# Side-chain swaps in a minibinder for an HPt domain-containing protein

The target was an HPt domain-containing protein from Alphaproteobacteria.

Target sequence: MKVRLSLNQRYGVYLENDPMPHHPSPIDHTHLDNFTGGDKALQDEVIDIFIKNAPNYFAALETSSPQDWRTALHRLKGAARSIGAKPLALLAQTAEKAEPKDYEAHRCALRQEIARLKSTIAR

Starting minibinder sequence: SEEEFRQRVIKQTKEAQALGEELLKMALEITKRRGEPAEGLRAIKHILKVLQEILDIVQNDPEVDLEEAEGAVKTRGDFLEVLKEWLKEEEKK

Predicted structure:
Amino acid sequence: MKVRLSLNQRYGVYLENDPMPHHPSPIDHTHLDNFTGGDKALQDEVIDIFIKNAPNYFAALETSSPQDWRTALHRLKGAARSIGAKPLALLAQTAEKAEPKDYEAHRCALRQEIARLKSTIAR
Amino acid sequence: SEEEFRQRVIKQTKEAQALGEELLKMALEITKRRGEPAEGLRAIKHILKVLQEILDIVQNDPEVDLEEAEGAVKTRGDFLEVLKEWLKEEEKK
Repeated sequence: MKVRLSLNQRYGVYLENDPMPHHPSPIDHTHLDNFTGGDKALQDEVIDIFIKNAPNYFAALETSSPQDWRTALHRLKGAARSIGAKPLALLAQTAEKAEPKDYEAHRCALRQEIARLKSTIAR
Repeated sequence: SEEEFRQRVIKQTKEAQALGEELLKMALEITKRRGEPAEGLRAIKHILKVLQEILDIVQNDPEVDLEEAEGAVKTRGDFLEVLKEWLKEEEKK
């Protein structure tokens, strides 16, 4: 039996080796439209700044300290929510509660979602 | 009461404005030092314009939806906190 997707839907984690049957957009553009008053150039600028800062979030996740881990994930969650990156925010929220033995699995899931976000908005 | 709620929204808006003005000053200093616009400068200016529009409406329109105004202010305040972290990273470079 494949890993049950429904066990992880509550936490926003999908089976890494299977395509998800419901694949939400990496970014909620309705959120960005409402926030920016429809200014597309401003939306692009905000997304670009987030992408430029993504390495800093991942550098902070290279830790074995639960306190540093939770702080880094809380920051990533807040940034993701601000740009409407709701799947990423859910992954960060789930990872925030993880035990150290699971940190690498969560780093992997977060890297995959960031890559998905980048490829969707690549120019 | 409605008047107490109105005063609370006014206070929250002014607090968000103060944060936005702090960030604007920081972004302008980065811009001056680097000779090119700091990242987020346009976003900060946009947010400050919207906050002032909200403040004006909350102070002068007795029919304003205070719950909606509070939500709009909170959303922008949360984003300003995120922008603060991004500007601090840019300042280091």

Every effect reported here rests on a prediction, with structures and outcomes alike computed rather than measured.

## L41F and V82R

When L41F and V82R were introduced into the starting binder, predicted binding was looser. Position 41, in helix 2, only grazed the target's Glu45 with either side chain. In helix 3, Val82 had rested against target Ala79, and the longer arginine also reached Tyr57. A charge may have been unwelcome on this largely nonpolar patch, but neither swap was tested alone.

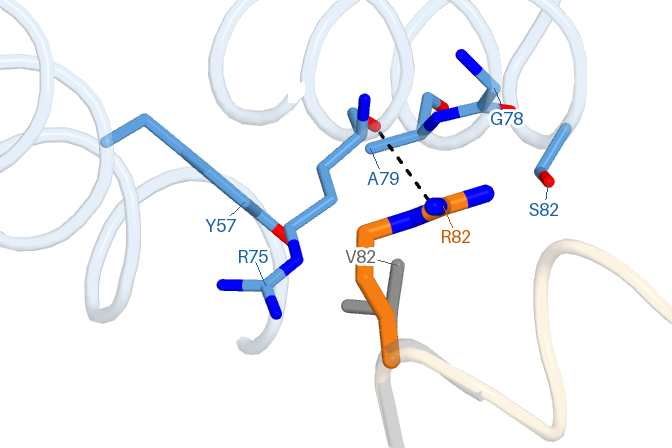
V82R near target Tyr57 and Ala79, with the old side chain gray, the new one orange and target residues blue, as in all the close-ups. Throughout, dashed lines are the polar contacts of just the one model drawn; the discussion ignores those that don't recur across predictions.

## A43E

Variant A43E was predicted to lower affinity sharply. The binder's Ala43, in helix 2, had lain just within reach of the target's Leu42 and Val46. The variant could not be placed reliably, so its contacts were unknown. Plausibly, a larger, charged side chain fitted poorly beside these hydrophobic residues and the acidic Glu45.

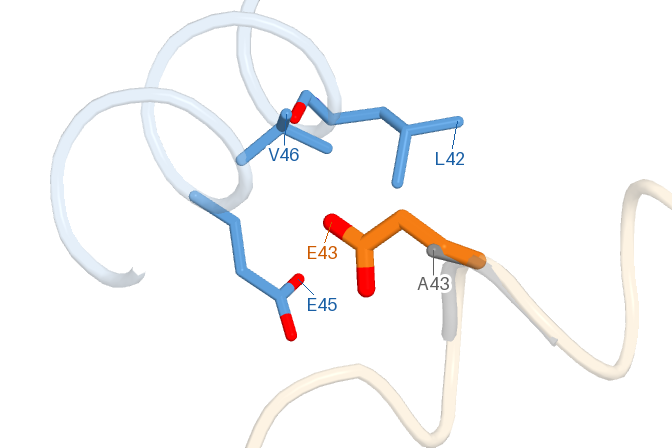
A43E laid onto the earlier design's pose, beside target Leu42, Glu45 and Val46.

## R76I and W86E

Under R76I and W86E, both in helix 3, modelled binding was far worse. The binder's Arg76 had lain against target Phe35 and hydrogen-bonded to its backbone, whereas isoleucine hardly reached it. Binder Trp86 had covered the target's Ile49, Phe50 and Asn53 and hydrogen-bonded to Tyr57; glutamate traded all this for a salt bridge with Lys52. Either loss could have been responsible.

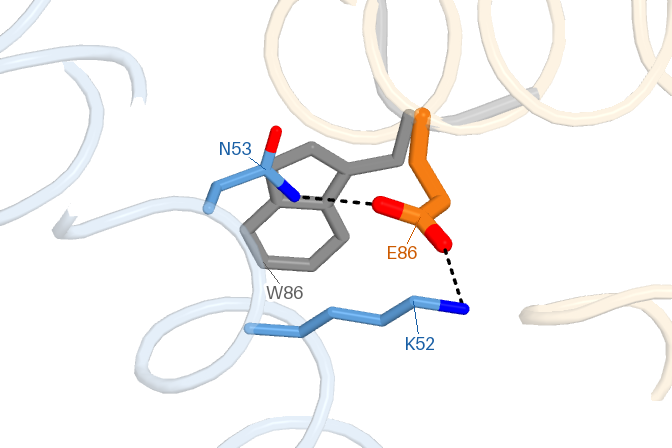
W86E with target Lys52 and Asn53, the old binder laid onto the new pose.

## E85D

Introducing E85D gave tighter predicted binding. The binder's Glu85, in helix 3, had formed a salt bridge with target Arg75, which the shorter aspartate only brushed in this model. The charge was preserved, but a weaker contact did not explain the gain. The swap was carried forward into the best design so far.

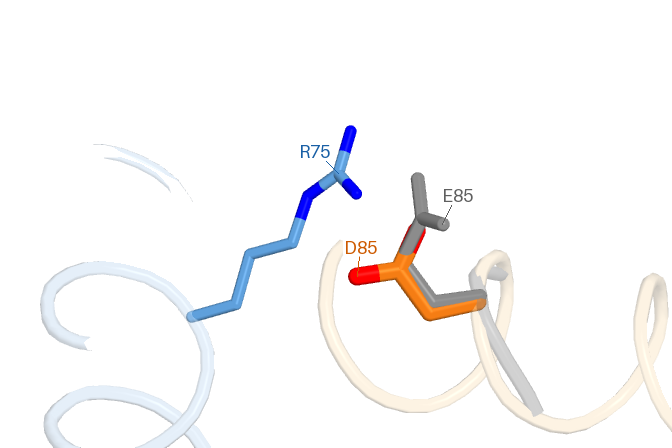
E85D beside target Arg75, the old binder laid onto the new pose.

## T13I and L28E

The variant with T13I and L28E was computed to enhance affinity. Both positions lay in helix 1, and neither made lasting contact with the target before or after. Elsewhere, binder Glu68 met target Leu7 and binder Glu39 moved against Glu45 and near the like-charged Asp48, while binder Trp86 drew away from Phe50 and Asn53. The effect was presumably indirect, perhaps through the binder's own fold, and could not be assigned to either swap. Both joined E85D in the best design so far.

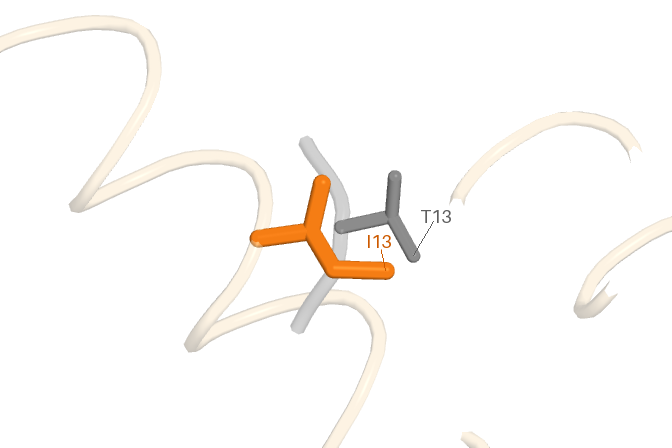
T13I, with no target residue close enough to be drawn.

## R76Y

Under R76Y, predicted binding was essentially unaffected. In the best design so far, Arg76 lay against the target's Tyr11 and Phe35 and hydrogen-bonded to the backbone of Tyr11, Gly12 and Phe35. Tyrosine kept both ring contacts and the bonds to Gly12 and Phe35. Its flat ring and hydroxyl apparently stood in for arginine's planar, hydrogen-bonding tip, but arginine was retained.

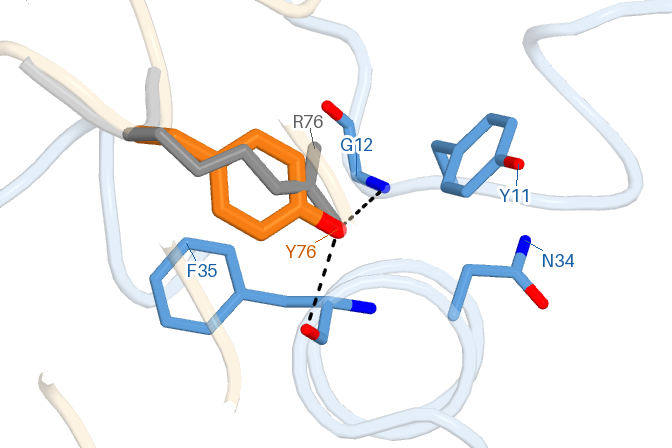
R76Y among target Tyr11, Gly12, Asn34 and Phe35.

## E89I

With E89I introduced, modelled binding held steady. The binder's Glu89, late in helix 3, had skimmed target Asn56, and isoleucine skimmed both Asn53 and Asn56. This polar rim seemed to offer a hydrophobic side chain little to bury against, and the swap was not kept.

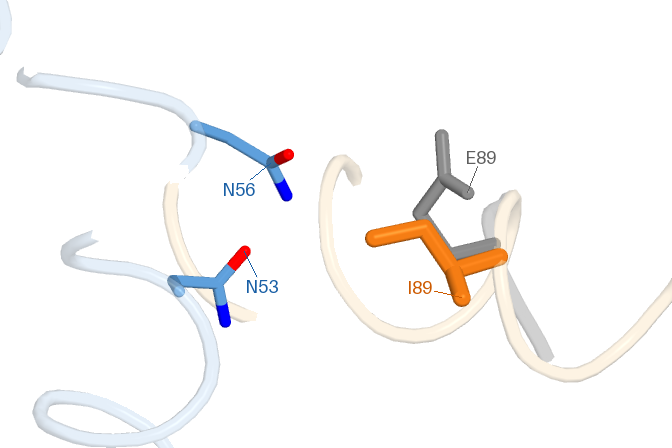
E89I near target Asn53 and Asn56.

## I57L and A72S

The variant combining I57L and A72S was predicted to preserve affinity. Binder Ile57, in helix 2, had lightly touched the target's Leu7, Arg10 and Tyr11, and binder Ala72, in helix 3, had grazed Tyr11 and Val13. Neither replacement held a contact, and binder Arg76 also lost its bond to target Gly12. These contacts appeared dispensable, though neither swap was adopted.

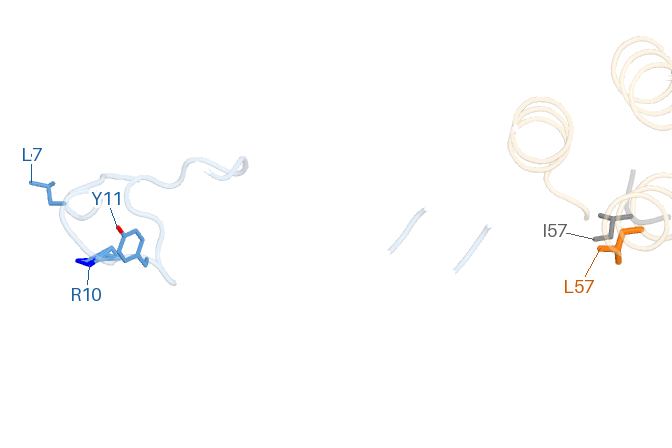
I57L near target Leu7, Arg10 and Tyr11.

## V50N and R76L

Under V50N and R76L, computed binding was much worse. In helix 2, asparagine kept Val50's contact with target Tyr11 and added a hydrogen bond to the backbone of Phe35. Leucine at binder position 76 still touched Tyr11 and Phe35 but, lacking a polar tip, made none of arginine's backbone bonds. That loss was a likely cause, although a polar residue at position 50 may also have been costly.

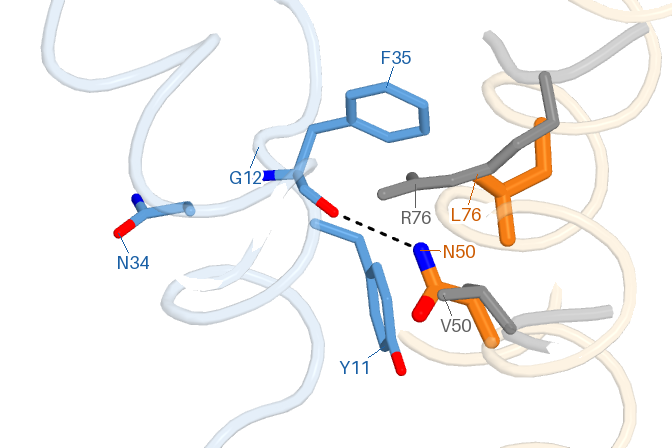
R76L and V50N with target Tyr11, Gly12, Asn34 and Phe35.

## H46F and R76Y

Introducing H46F with R76Y left predicted binding steady. The binder's His46, in helix 2, had rested on target Thr36 and Leu42 and hydrogen-bonded to the backbone of Phe35. Phenylalanine gave up the bond but kept the packing, while Tyr76 again bonded to the target backbone at Gly12 and Phe35. Since R76Y alone had been neutral, the ring at position 46 seemed to matter more than its hydrogen bond. The pair was not carried forward.

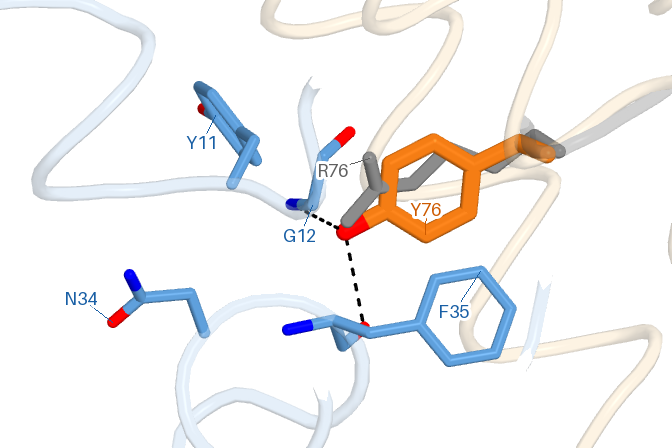
R76Y, in the design that also carried H46F, with target Tyr11, Gly12, Asn34 and Phe35.

## L41V and E63F

The variant with L41V and E63F was modelled as affinity-preserving. Valine at binder position 41 stayed at the fringe of target Glu45, as leucine had. Binder Glu63, in the loop between helices 2 and 3, had formed a salt bridge with target Arg4, whereas phenylalanine found no stable partner. The bridge apparently added little, and the best design so far was unchanged.

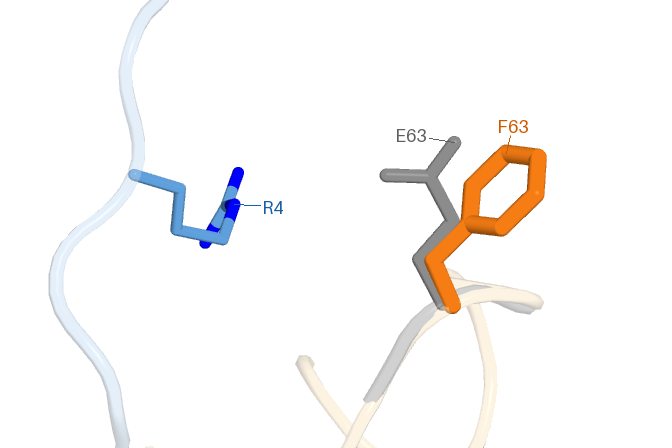
E63F near target Arg4.

## H46T

Under H46T, binding to the target was predicted to be far worse. Threonine still reached the target's Leu42 but lost histidine's contact with Thr36 and its bond to the Phe35 backbone. Phenylalanine had been tolerated without that bond, so the likelier explanation was that a short, branched side chain could not fill the space a ring had occupied.

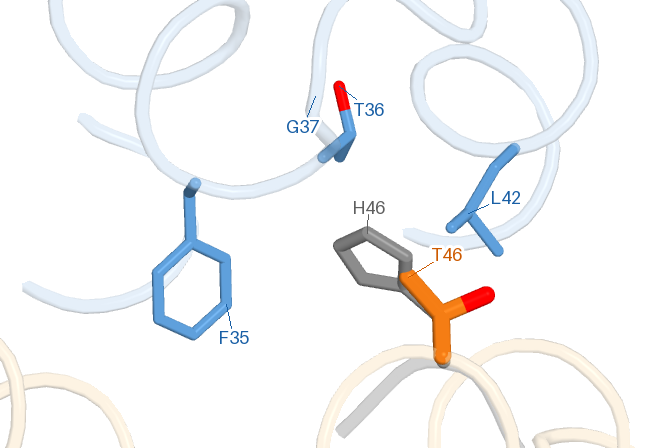
H46T beside target Phe35, Thr36, Gly37 and Leu42.

## V50I

When V50I was introduced, modelled binding loosened. Both valine and isoleucine at this helix 2 position lay against target Tyr11, so the contacts did not account for the decline. The extra carbon may have crowded a site that valine already filled.

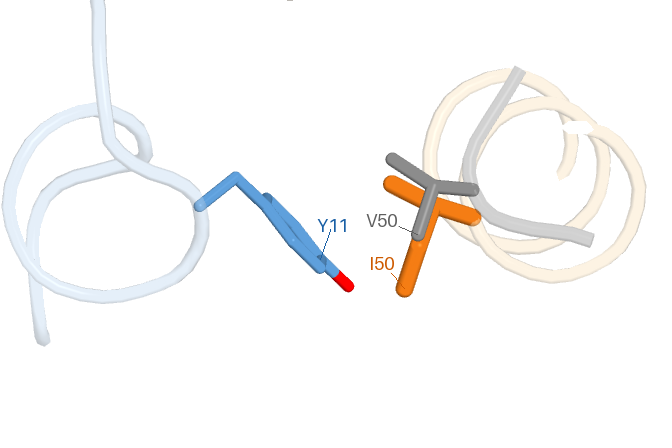
V50I beside target Tyr11.

## D61L and E68L

The variant carrying D61L and E68L was computed to lower affinity. Binder Asp61, in the loop before helix 3, exchanged its salt bridge with target Arg4 for a nonpolar contact with Val3. Binder Glu68, in helix 3, had touched target Leu7 and hydrogen-bonded to its backbone; leucine lay against Arg4 and Val13 instead. Arg4 also lost the binder's Glu63 as a partner and paired with Asp65. This end of the target seemed to prefer polar partners, though the two swaps were not separated.

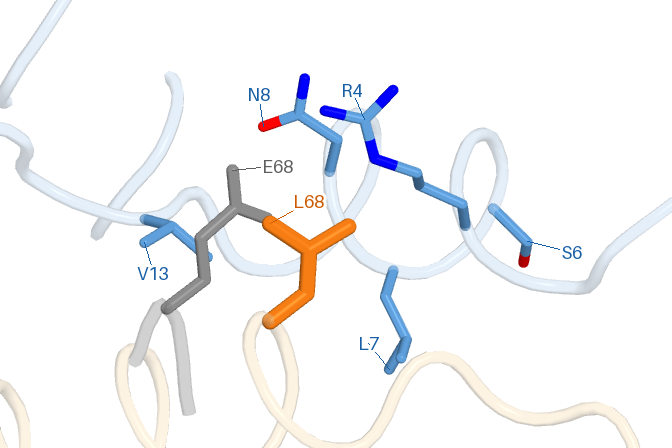
E68L among target Arg4, Ser6, Leu7, Asn8 and Val13.

## F79T

Under F79T, predicted binding was much worse. From helix 3, the binder's Phe79 had sat among the target's Phe35, Val46, Ile49, Ser82 and Ile83. Threonine still touched Phe35 and Ser82 and hydrogen-bonded to the serine, but no longer reached the aliphatic residues. The new bond was probably poor compensation for leaving a hydrophobic pocket largely empty.

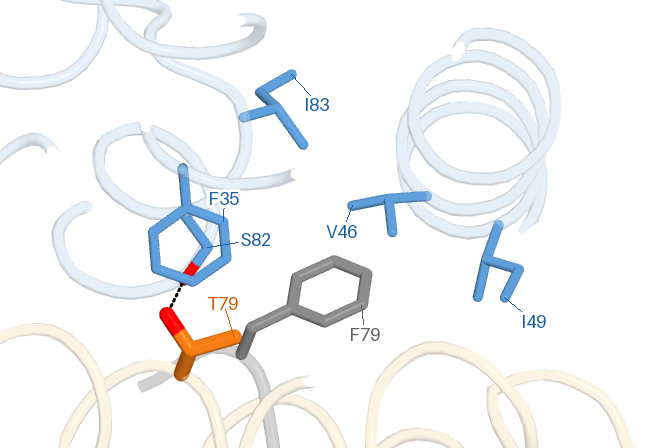
F79T among target Phe35, Val46, Ile49, Ser82 and Ile83.

## R76K

Introducing R76K gave far looser modelled binding. Lysine kept the positive charge, a contact with target Phe35 and a bond to the Tyr11 backbone. It lost the packing against Tyr11 and the backbone bonds to Gly12 and Phe35. Because uncharged tyrosine had been tolerated, the site appeared to need a flat group able to hydrogen-bond to the Phe35 backbone, which lysine, leucine and isoleucine all lacked.

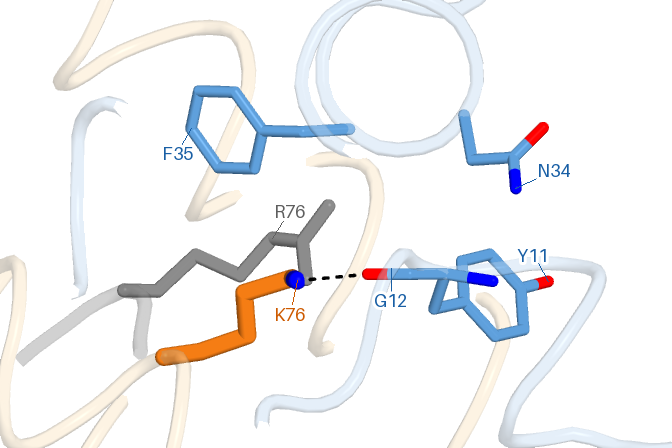
R76K with target Tyr11, Gly12, Asn34 and Phe35.

## E63M

Variant E63M was predicted to preserve affinity. Methionine in the binder's loop gave up the salt bridge with target Arg4 and made no lasting contact of its own. As with phenylalanine, the loss had no evident cost, perhaps because binder Asp61 could still pair with Arg4. The swap was not kept.

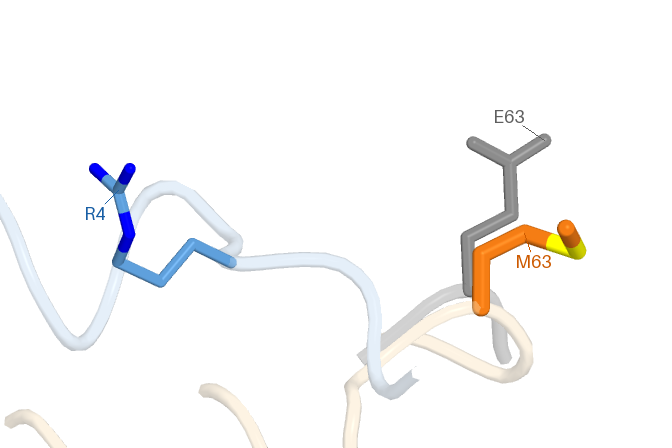
E63M near target Arg4.

## The best design and what the target favored

The best design overall carried E85D, T13I and L28E. It was predicted to bind far better than the starting binder, with a confidently modelled interface in which Asp85 did form a salt bridge with target Arg75.

Final sequence: SEEEFRQRVIKQIKEAQALGEELLKMAEEITKRRGEPAEGLRAIKHILKVLQEILDIVQNDPEVDLEEAEGAVKTRGDFLEVLKDWLKEEEKK

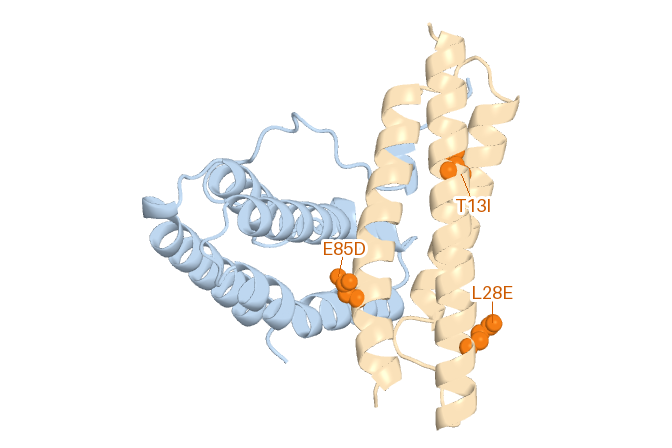
The final complex, with the target pale blue, the binder pale orange and the side chains that differ from the start as orange spheres.

The predictions favored a binder built around the target's Phe35, with positions 46, 76 and 79 carrying the interface. Position 79 needed a large hydrophobic side chain, here phenylalanine, to reach Val46, Ile49 and Ile83. Position 76 needed a flat hydrogen-bond donor, arginine or tyrosine, lying against Tyr11 and Phe35 and bonding to the target backbone. Position 46 suited a ring, histidine or phenylalanine, over Thr36 and Leu42.

Around this core, the models favored alanine over glutamate at binder position 43, valine over isoleucine at 50 and aspartate over glutamate at 85. Binder Trp86, Val82, Asp61 and Glu68 seemed worth keeping, and Ile13 and Glu28 helped from outside the interface, although all were tested only in pairs. Positions 57, 63, 72 and 89 tolerated the swaps tried. The changes to avoid, on these predictions, were shrinking the rings at 46 and 79, placing lysine or an aliphatic residue at 76, and bringing a bulky charge up to the target's Leu42 and Val46.